Fitting a nanobody to an antibiotic biosynthesis monooxygenase

A protein surface that mixes hydrocarbon with polar groups poses two problems at once. A binder must cover the nonpolar side chains closely enough to exclude water, yet offer new hydrogen bonds to any polar groups it buries. The site considered here, on an antibiotic biosynthesis monooxygenase from Bacillaceae, was of this kind, with leucine, isoleucine and phenylalanine lying beside histidine, glutamine and charged residues.

The target sequence was: MNVYIATGTLDFLKKIEKKYANEQMLAMLNENGAILLHETNGQTVFNEPRRFEVLESYGLLKKEGFVVMNNISVTNEGRPLFEHQFKQIAGTVVNTQGLTALRLLRPLSSNPYIIMTVWENKVLYQNWQSSNKTFDQLKVAFDGQHNIFTSVPNTNKYTIAEND

The starting binder, a nanobody, had the sequence: QVQLVESGGGLVQAGGSLRLSCTASGRDSSFIADAWFRQAPGKEREFLATVSLSDDSTYYMDSVKGRFTISRDKGKNTVYLQMDSLKPEDTAVYYCTAVSKRGLLTLYWGQGTQVTVSS

In silico complex, binder last:
């Protein structure tokens, strides 16, 4: 199972999503632009997508909700340990109220890993984030320790563009 | 504040065995696993094996699976790497690590111990 991600204008990406209505696709947007995510065992329909393998998968990708993507760059030596440990962490998160989907995406090239979570709405994500300090502590890890991460993780947030 | 001290390295003939030890101090409840890495001359450091602190489950890279065994002594705060059927290509500095769930994952490293496998 792979994930392919394309960027573009929302209008352009929605036309692709409509053209391939039988595919698992998810158009989403934020203040910086729009992306179209394609999850498939088959071929990509995009010319120059970002390319990922799905290592962990929870829940179905619905055409609604709030998406959080944590971009995590990992050293070559640290990739096996990171992937192994994330499987354990994912098991503790998948029963969270409001969480509808989770994906661990391994880059097929030098692109960062993506931990993608999909929430019923932004408020439920914010409630979880307020009561959970996991991602707040990533800065502490980089300040004083040699670790398996090559840069400070960053987070992109999107609203799913619903079908018209 | 976390300190790791490796021991047990040395010179061994090909086909031989060696047991590495790593004693940890200063761990708190955020620690979830111990691991071993190695770095051969002129190569990148590589992950070898890990053991969970909660259930003692293990995970190995294919290059060492069946030859190396990671284990723990809870009473001594010590993790071991038993290395059997050693090959000259196993020559490296071996590093113990303690794995914390702080900041998703944070690794704390020992200073390393040299293993040399002669033909």
């Amino acid at each position: 199972m792979n994930v392919y991600i394309a960027t573009g204008t929302l209008d352009f990406l929605k036309k692709i999503e409509k053209k391939y209505a039988n595919e698992q696709m998810l158009a989403m947007l934020n203040e910086n632009g729009a992306i179209l995510l394609h999850e498939t065992n088959g071929q990509t329909v995009f010319n120059e997508p970002r390319r990922f393998e799905v290592l962990e998968s929870y829940g179905l990708l619905k055409k609604e909700g709030f998406v959080v993507m944590n971009n995590i760059s990992v050293t070559n030596e640290g990739r096996p340990l990171f992937e192994h440990q994330f499987k354990q962490i994912a098991g503790t998160v998948v029963n969270t109220q409001g969480l509808t989907a989770l994906r661990l995406l391994r880059p097929l090239s030098s692109n960062p890993y993506i931990i993608m979570t999909v929430w019923e709405n932004k408020v439920l994500y914010q409630n979880w984030q307020s009561s959970n300090k996991t991602f707040d502590q990533l800065k502490v890890a980089f300040d004083g320790q040699h670790n398996i991460f090559t840069s400070v993780p960053n987070t992109n947030k999107y609203t799913i563009a619903e079908n018209d | 504040q976390v300190q790791l001290v490796e021991s047990g390295g040395g010179l061994v003939q090909a086909g031989g065995s060696l047991r590495l030890s790593c004693t940890a101090s200063g761990r708190d409840s955020s620690f979830i696993a111990d691991a071993w890495f190695r770095q051969a001359p002129g190569k990148e450091r590589e992950f070898l094996a890990t053991v969970s602190l909660s259930d003692d489950s293990t995970y190995y890279m294919d290059s060492v699976k069946g030859r190396f065994t990671i284990s723990r002594d809870k009473g001594k705060n010590t993790v071991y790497l038993q290395m059997d059927s050693l090959k000259p290509e196993d020559t490296a500095v071996y590093y113990c690590t303690a794995v914390s769930k702080r900041g998703l994952l944070t690794l704390y490293w020992g200073q390393g111990t040299q293993v040399t496998v002669s033909s």

Residues were numbered sequentially along each chain, not by an antibody scheme. All structures and changes in binding were predicted by computation, and none was measured.

At the outset, the nanobody's framework residues Phe37, Arg45, Phe47 and Met61 together covered target Glu77, Pro80 and Leu81. In CDR2, the second complementarity-determining region, Thr50 rested on target Leu81 and Tyr59 on target His84. From CDR3, Leu104, Leu105 and Leu107 reached a largely nonpolar area that included target Phe82, Leu138, Ile148 and Phe149. At each step a script mutated the best design so far, and the variant was compared with that design.

The first step made the mutation Leu107→Asn in CDR3, and predicted binding was far weaker. The leucine had lain against target Leu81 and Ile148, whereas the variant could not be placed reliably on the target. An amide probably fared poorly because these hydrocarbon neighbors could not replace its hydrogen bonds to water. The starting design was retained.

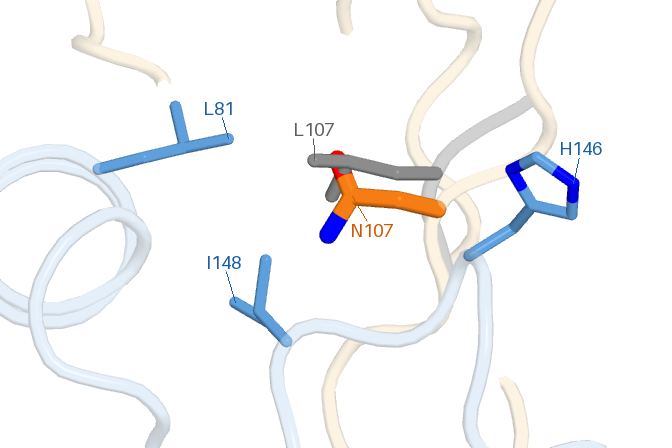
Binder Leu107→Asn is shown with target Leu81, His146 and Ile148, with the old side chain in gray, the new one in orange and target residues in blue. Throughout, dashed lines are the polar contacts of just the one model drawn; the text follows the consensus of the predictions, so the two can differ.

With Leu107→Met, predicted affinity was lower. Methionine kept the contacts with target Leu81 and Ile148, and its backbone formed a hydrogen bond to that of target His146, but the nanobody shifted. The longer, more flexible side chain may have fitted less well despite being nonpolar, and it was not adopted.

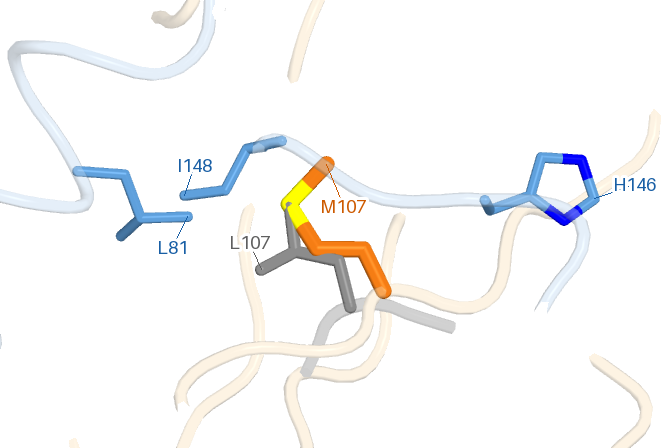
Binder Leu107→Met is shown with target Leu81, His146 and Ile148.

The next step combined Ala33→Gly in CDR1 with Leu107→Val, and the variant was predicted to bind more tightly. Valine retained the contact with target Ile148 but gave up that with Leu81, while binder residue 33 only grazed target Gln85 before and after. These contacts did not explain the gain or assign it to either mutation. Both were carried forward.

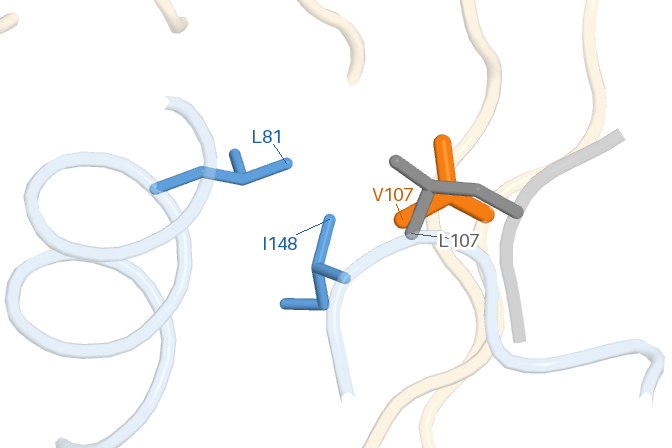
Binder Leu107→Val is shown with target Leu81 and Ile148.

In CDR2, Ser52→Thr and Thr58→Gln left predicted affinity essentially unchanged. The serine had hydrogen-bonded to target His84, Gln85 and Gln88. Threonine, which also bears a hydroxyl, kept the first two bonds and rested against Gln88. Binder residue 58 remained at the fringe of target His84. With no advantage, the pair was set aside.

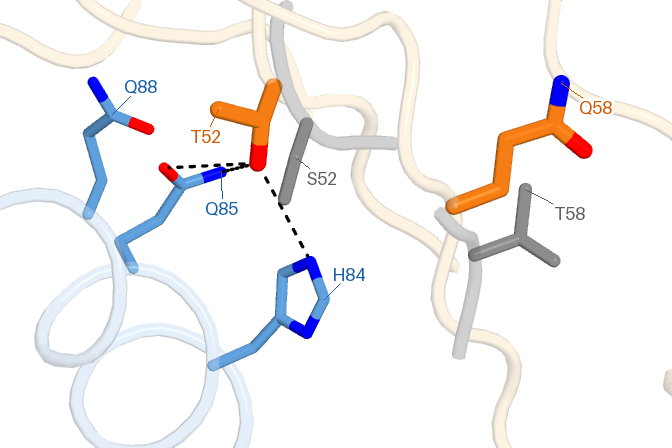
Binder Ser52→Thr and Thr58→Gln are shown with target His84, Gln85 and Gln88.

The CDR1 mutations Ile32→Ala and Gly33→Leu were predicted to destabilize the complex greatly. Binder Ile32 had lain against target Gln88 and Ile89 and made a backbone hydrogen bond to Gln88. Neither new residue held a steady contact. The nanobody moved, drawing its Leu104 away from target Phe149 and its Leu105 from target Ile148. Binder Asp34 gained a hydrogen bond to target Gln85, but binder Glu44 approached the like charge of target Glu77. Redistributing bulk in one loop apparently disturbed the wider interface, and the pair was discarded.

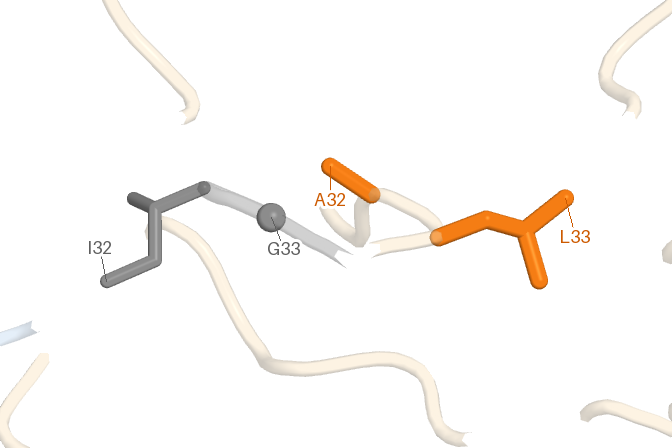
Binder Ile32→Ala and Gly33→Leu are shown with the earlier binder superimposed on the variant's pose.

Ser57→Tyr in CDR2, together with Leu105→Ile in CDR3, gave a variant that was far inferior by the score. The serine had hydrogen-bonded to target His84, and the leucine had nestled among target Phe82, Ile89, Ile148 and Phe149. No dependable arrangement emerged for the variant, which was dropped. Either the bulky ring or the branch near isoleucine's backbone could have spoiled the fit.

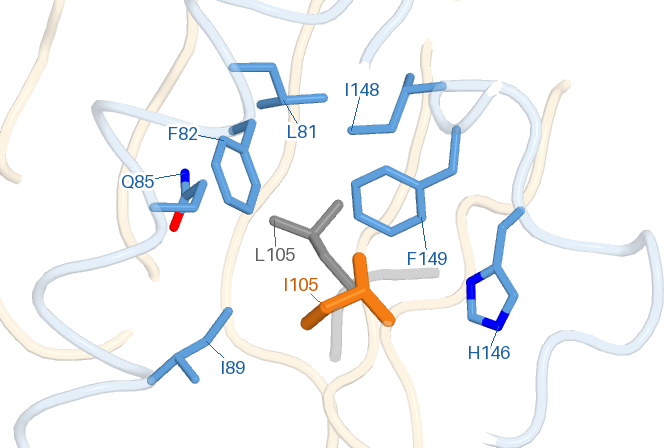
Binder Leu105→Ile is shown superimposed on the earlier design's pose, among target residues including Phe82, Ile89, Ile148 and Phe149.

When Leu105→Met was made alone, predicted binding was stronger. Methionine kept the contacts with target Phe82 and Phe149 and, in this model, touched Gln85 in place of Ile89 and Ile148. Its unbranched chain and polarizable sulfur may have conformed better to the aromatic rings. The same exchange had been unfavorable at binder position 107, which showed how much the surroundings mattered. This variant became the best design so far.

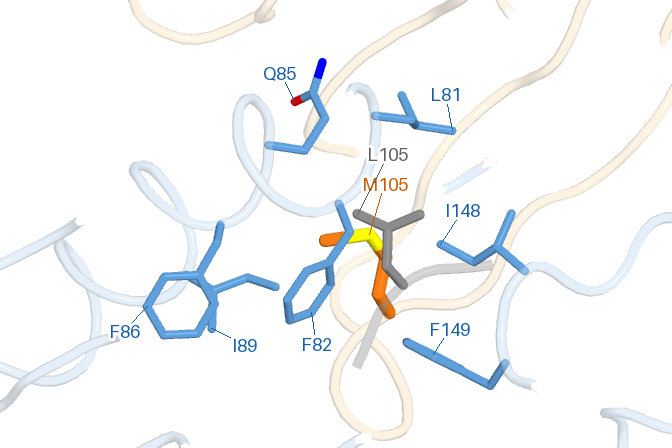
Binder Leu105→Met is shown among target residues including Phe82, Gln85 and Phe149.

Thr58→Asn in CDR2 made no appreciable difference to predicted binding. Both side chains merely brushed target His84, consistent with a peripheral position. Elsewhere, binder Leu104 gained a contact with target Phe86, without evident benefit. The threonine was kept.

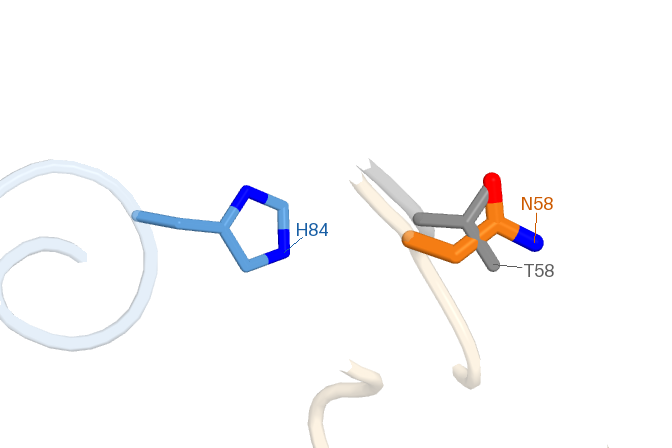
Binder Thr58→Asn is shown with target His84.

After Gly33→Leu in CDR1 and Tyr59→His in CDR2, predicted affinity was much lower. The glycine had scarcely touched target Gln85 and Gln88, while the tyrosine had covered target Pro80 and His84. The variant's position on the target was uncertain, and it was rejected. Leucine may have crowded the loop, or the smaller, more polar histidine ring may have covered the target less well.

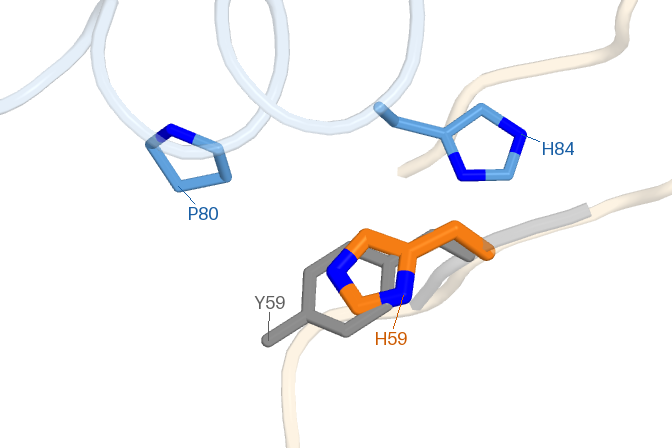
Binder Tyr59→His is shown superimposed on the earlier design's pose, with target Pro80 and His84.

The same positions then received Gly33→Arg and Tyr59→Arg, and this variant was predicted to bind far more weakly. Again no reliable complex was obtained. Long, charged side chains were plausibly ill suited to replace a glycine near target Gln85 and a ring lying on target Pro80, although their effects could not be separated. The binder kept Gly33 and Tyr59.

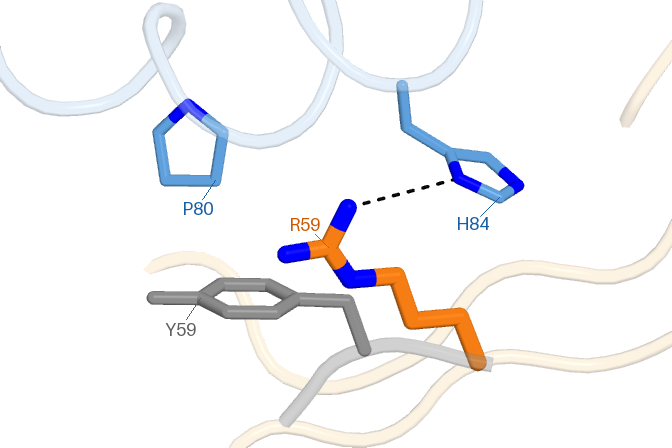
Binder Tyr59→Arg is shown with target Pro80 and His84.

Ser52→Ala in CDR2 was next paired with Gly103→Glu in CDR3, and predicted affinity was higher. Alanine surrendered the serine's hydrogen bond to target His84. The glycine had only skimmed target Thr134 and Gln137, whereas glutamate lay against target Lys139. Attraction between opposite charges may have helped, although no salt bridge was identified and neither mutation was tested alone. The lost hydrogen bond was evidently affordable, and both mutations were carried forward.

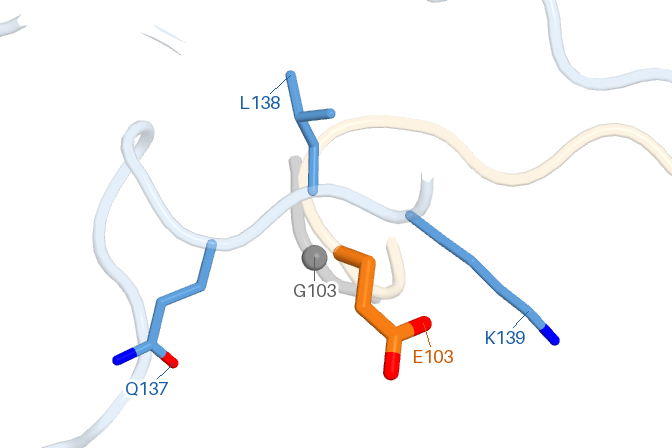
Binder Gly103→Glu is shown with target Gln137, Leu138 and Lys139.

Together, Ala52→Pro and Thr58→Ala in CDR2 were predicted to destabilize the complex. Proline pressed against target Gln88, which the alanine had hardly reached, and binder residue 58 lost its marginal contact with target His84. Meanwhile, binder Ile32 and Ser54 both lost their backbone hydrogen bonds to Gln88. The rigid proline ring may have disturbed the geometry around that glutamine. Neither mutation was kept.

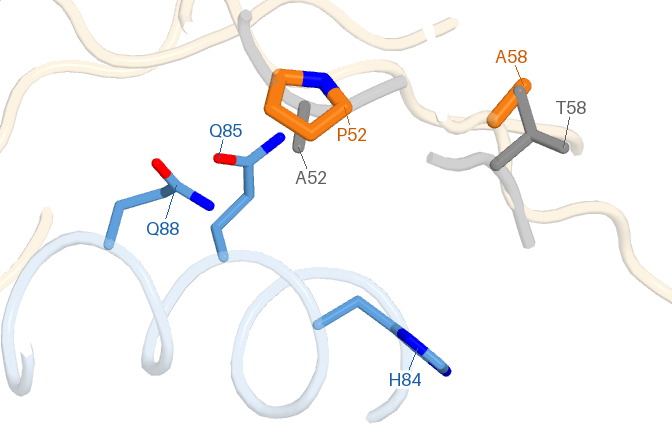
Binder Ala52→Pro and Thr58→Ala are shown with target His84, Gln85 and Gln88.

Val107→Leu restored the original CDR3 residue and left predicted binding about the same. In this background both side chains contacted target Leu81 and Ile148, although with leucine, binder Phe37 lost its contact with target Glu77. Valine was retained. The tie suggested that Ala33→Gly had contributed to the earlier gain, but the intervening mutations left this uncertain.

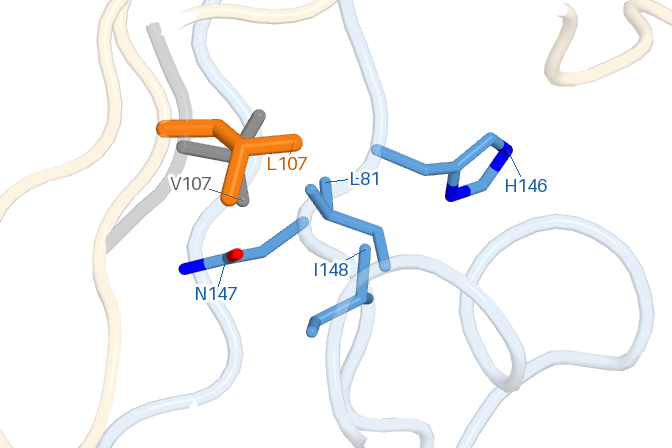
Binder Val107→Leu is shown with target Leu81, His146, Asn147 and Ile148.

With Ile32→Gln in CDR1 and Leu104→Ile in CDR3, predicted binding was much weaker. The leucine had occupied a nonpolar pocket formed by target Ile72, Phe82, Ile115, Phe135, Leu138 and Phe149. Its isomer instead touched target Asn70 and Phe86. The new glutamine hydrogen-bonded to target Gln85, but binder residues 32 and 54 lost their backbone bonds to target Gln88. Leaving the pocket and rearranging the polar contacts could each have been costly, and the variant was discarded.

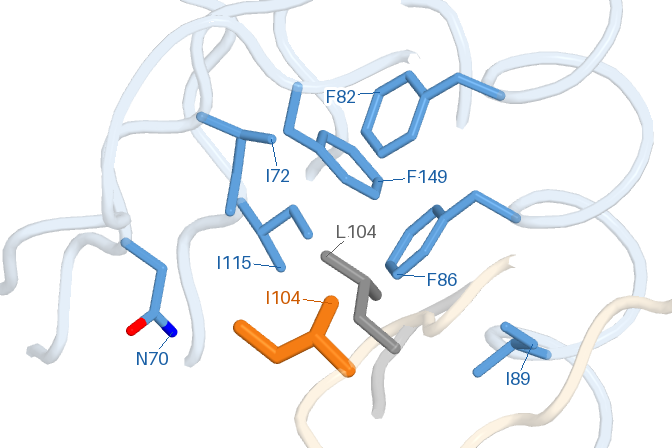
Binder Leu104→Ile is shown among target residues including Asn70, Ile72, Phe82, Phe86, Ile115 and Phe149.

A variant bearing Ile32→Lys in CDR1 and Leu53→Tyr in CDR2 was greatly inferior by the score. Both new residues made backbone hydrogen bonds to target Gln88, and lysine preserved isoleucine's contact with target Ile89. However, the nanobody shifted. Its Arg45 gained hydrogen bonds to the backbone of target Gln145 and Asn147, while its Leu104 withdrew from target Ile72, Phe135 and Leu138. The added bonds apparently could not compensate for a poorly filled pocket, and the pair was not adopted.

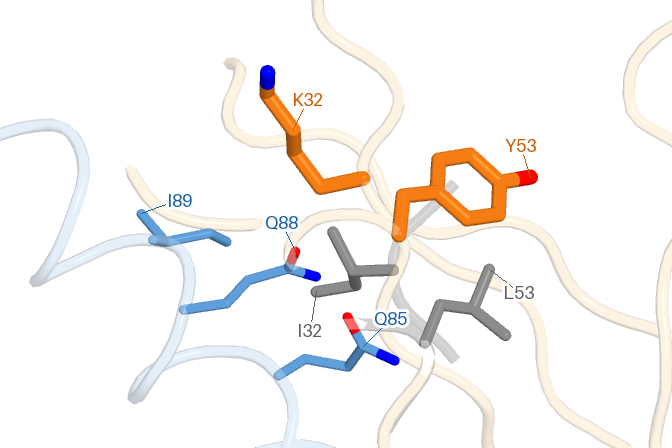
Binder Ile32→Lys and Leu53→Tyr are shown with target Gln85, Gln88 and Ile89.

Asp34→Ser in CDR1 and Ser57→Thr in CDR2 gave a far lower predicted affinity. The aspartate had made only glancing contact with target Gln85, whereas binder Ser57 had hydrogen-bonded to target His84 through both backbone and side chain. The variant could not be positioned with confidence and was dropped. An extra methyl group might have crowded those bonds, or the aspartate might have supported the shape of its own loop.

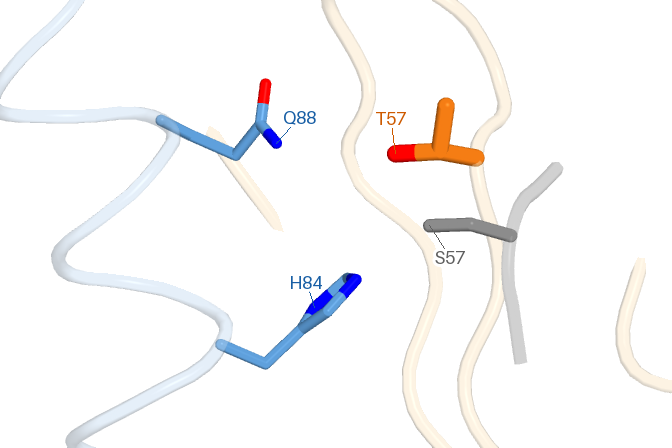
Binder Ser57→Thr is shown with target His84 and Gln88.

With Ser54→Pro and Tyr59→Leu in CDR2, the nanobody was predicted to bind more weakly. Leucine preserved the tyrosine's contacts with target Pro80 and His84. Proline, which has neither a hydroxyl nor a backbone amide hydrogen, lost the serine's hydrogen bonds to target Gln88, and binder Ile32 lost its bond to that residue too. These losses offered a likely explanation, although removal of the aromatic ring may also have mattered. The pair was rejected.

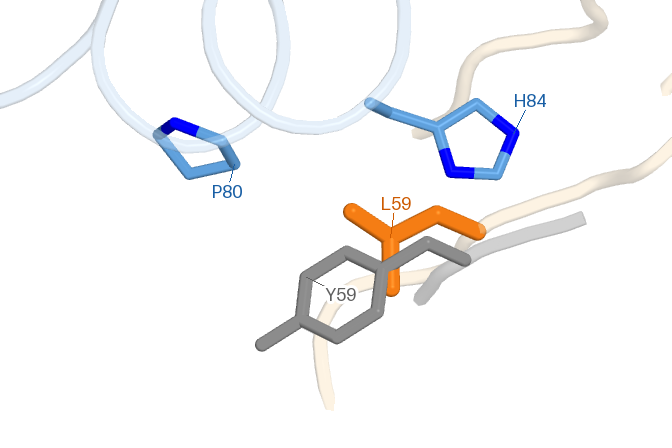
Binder Tyr59→Leu is shown with target Pro80 and His84.

The best design overall therefore carried Ala33→Gly, Ser52→Ala, Gly103→Glu, Leu105→Met and Leu107→Val. It was predicted to bind far more tightly than the starting nanobody, and its interface was modelled with confidence.

Its sequence was: QVQLVESGGGLVQAGGSLRLSCTASGRDSSFIGDAWFRQAPGKEREFLATVALSDDSTYYMDSVKGRFTISRDKGKNTVYLQMDSLKPEDTAVYYCTAVSKRELMTVYWGQGTQVTVSS

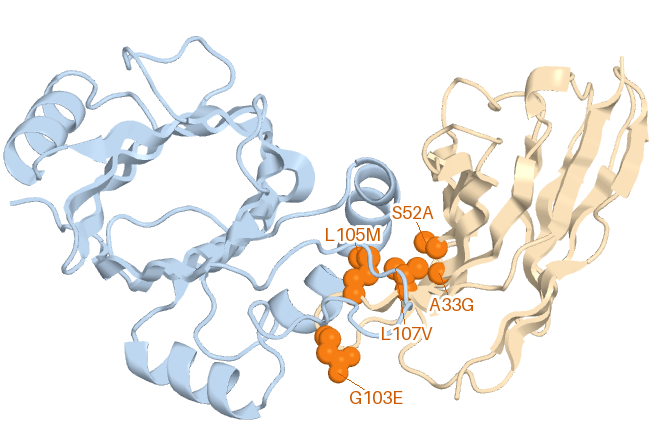
The whole final complex is shown with the target in pale blue, the binder in pale orange and the side chains that differ from the start as orange spheres.

For this target, the predictions favored a closely fitted nonpolar CDR3. It had leucine at binder position 104 in the pocket around target Ile72, Phe135 and Leu138, methionine at 105 against target Phe82 and Phe149, and valine or leucine at 107 beside target Leu81 and Ile148. Binder Phe37, Phe47 and Tyr59 supplied aromatic cover around target Pro80 and Leu81. The target's polar groups also had partners: binder Ser57 for His84, binder Thr50 and the Val51 backbone for Gln85, and binder Ser54 and the Ile32 backbone for Gln88. Glycine at binder position 33, alanine at 52 and glutamate at 103, near target Lys139, were favored as members of paired mutations.

The predictions disfavored asparagine or methionine at binder position 107. On the less direct evidence of pairs, they also argued against bulky residues at 33, proline at 52 or 54, anything larger than serine at 57, isoleucine at 104 or 105, and replacement of binder Ile32, Asp34 or Tyr59. Above all, they favored keeping the nonpolar pocket filled while preserving the hydrogen bonds to target Gln88.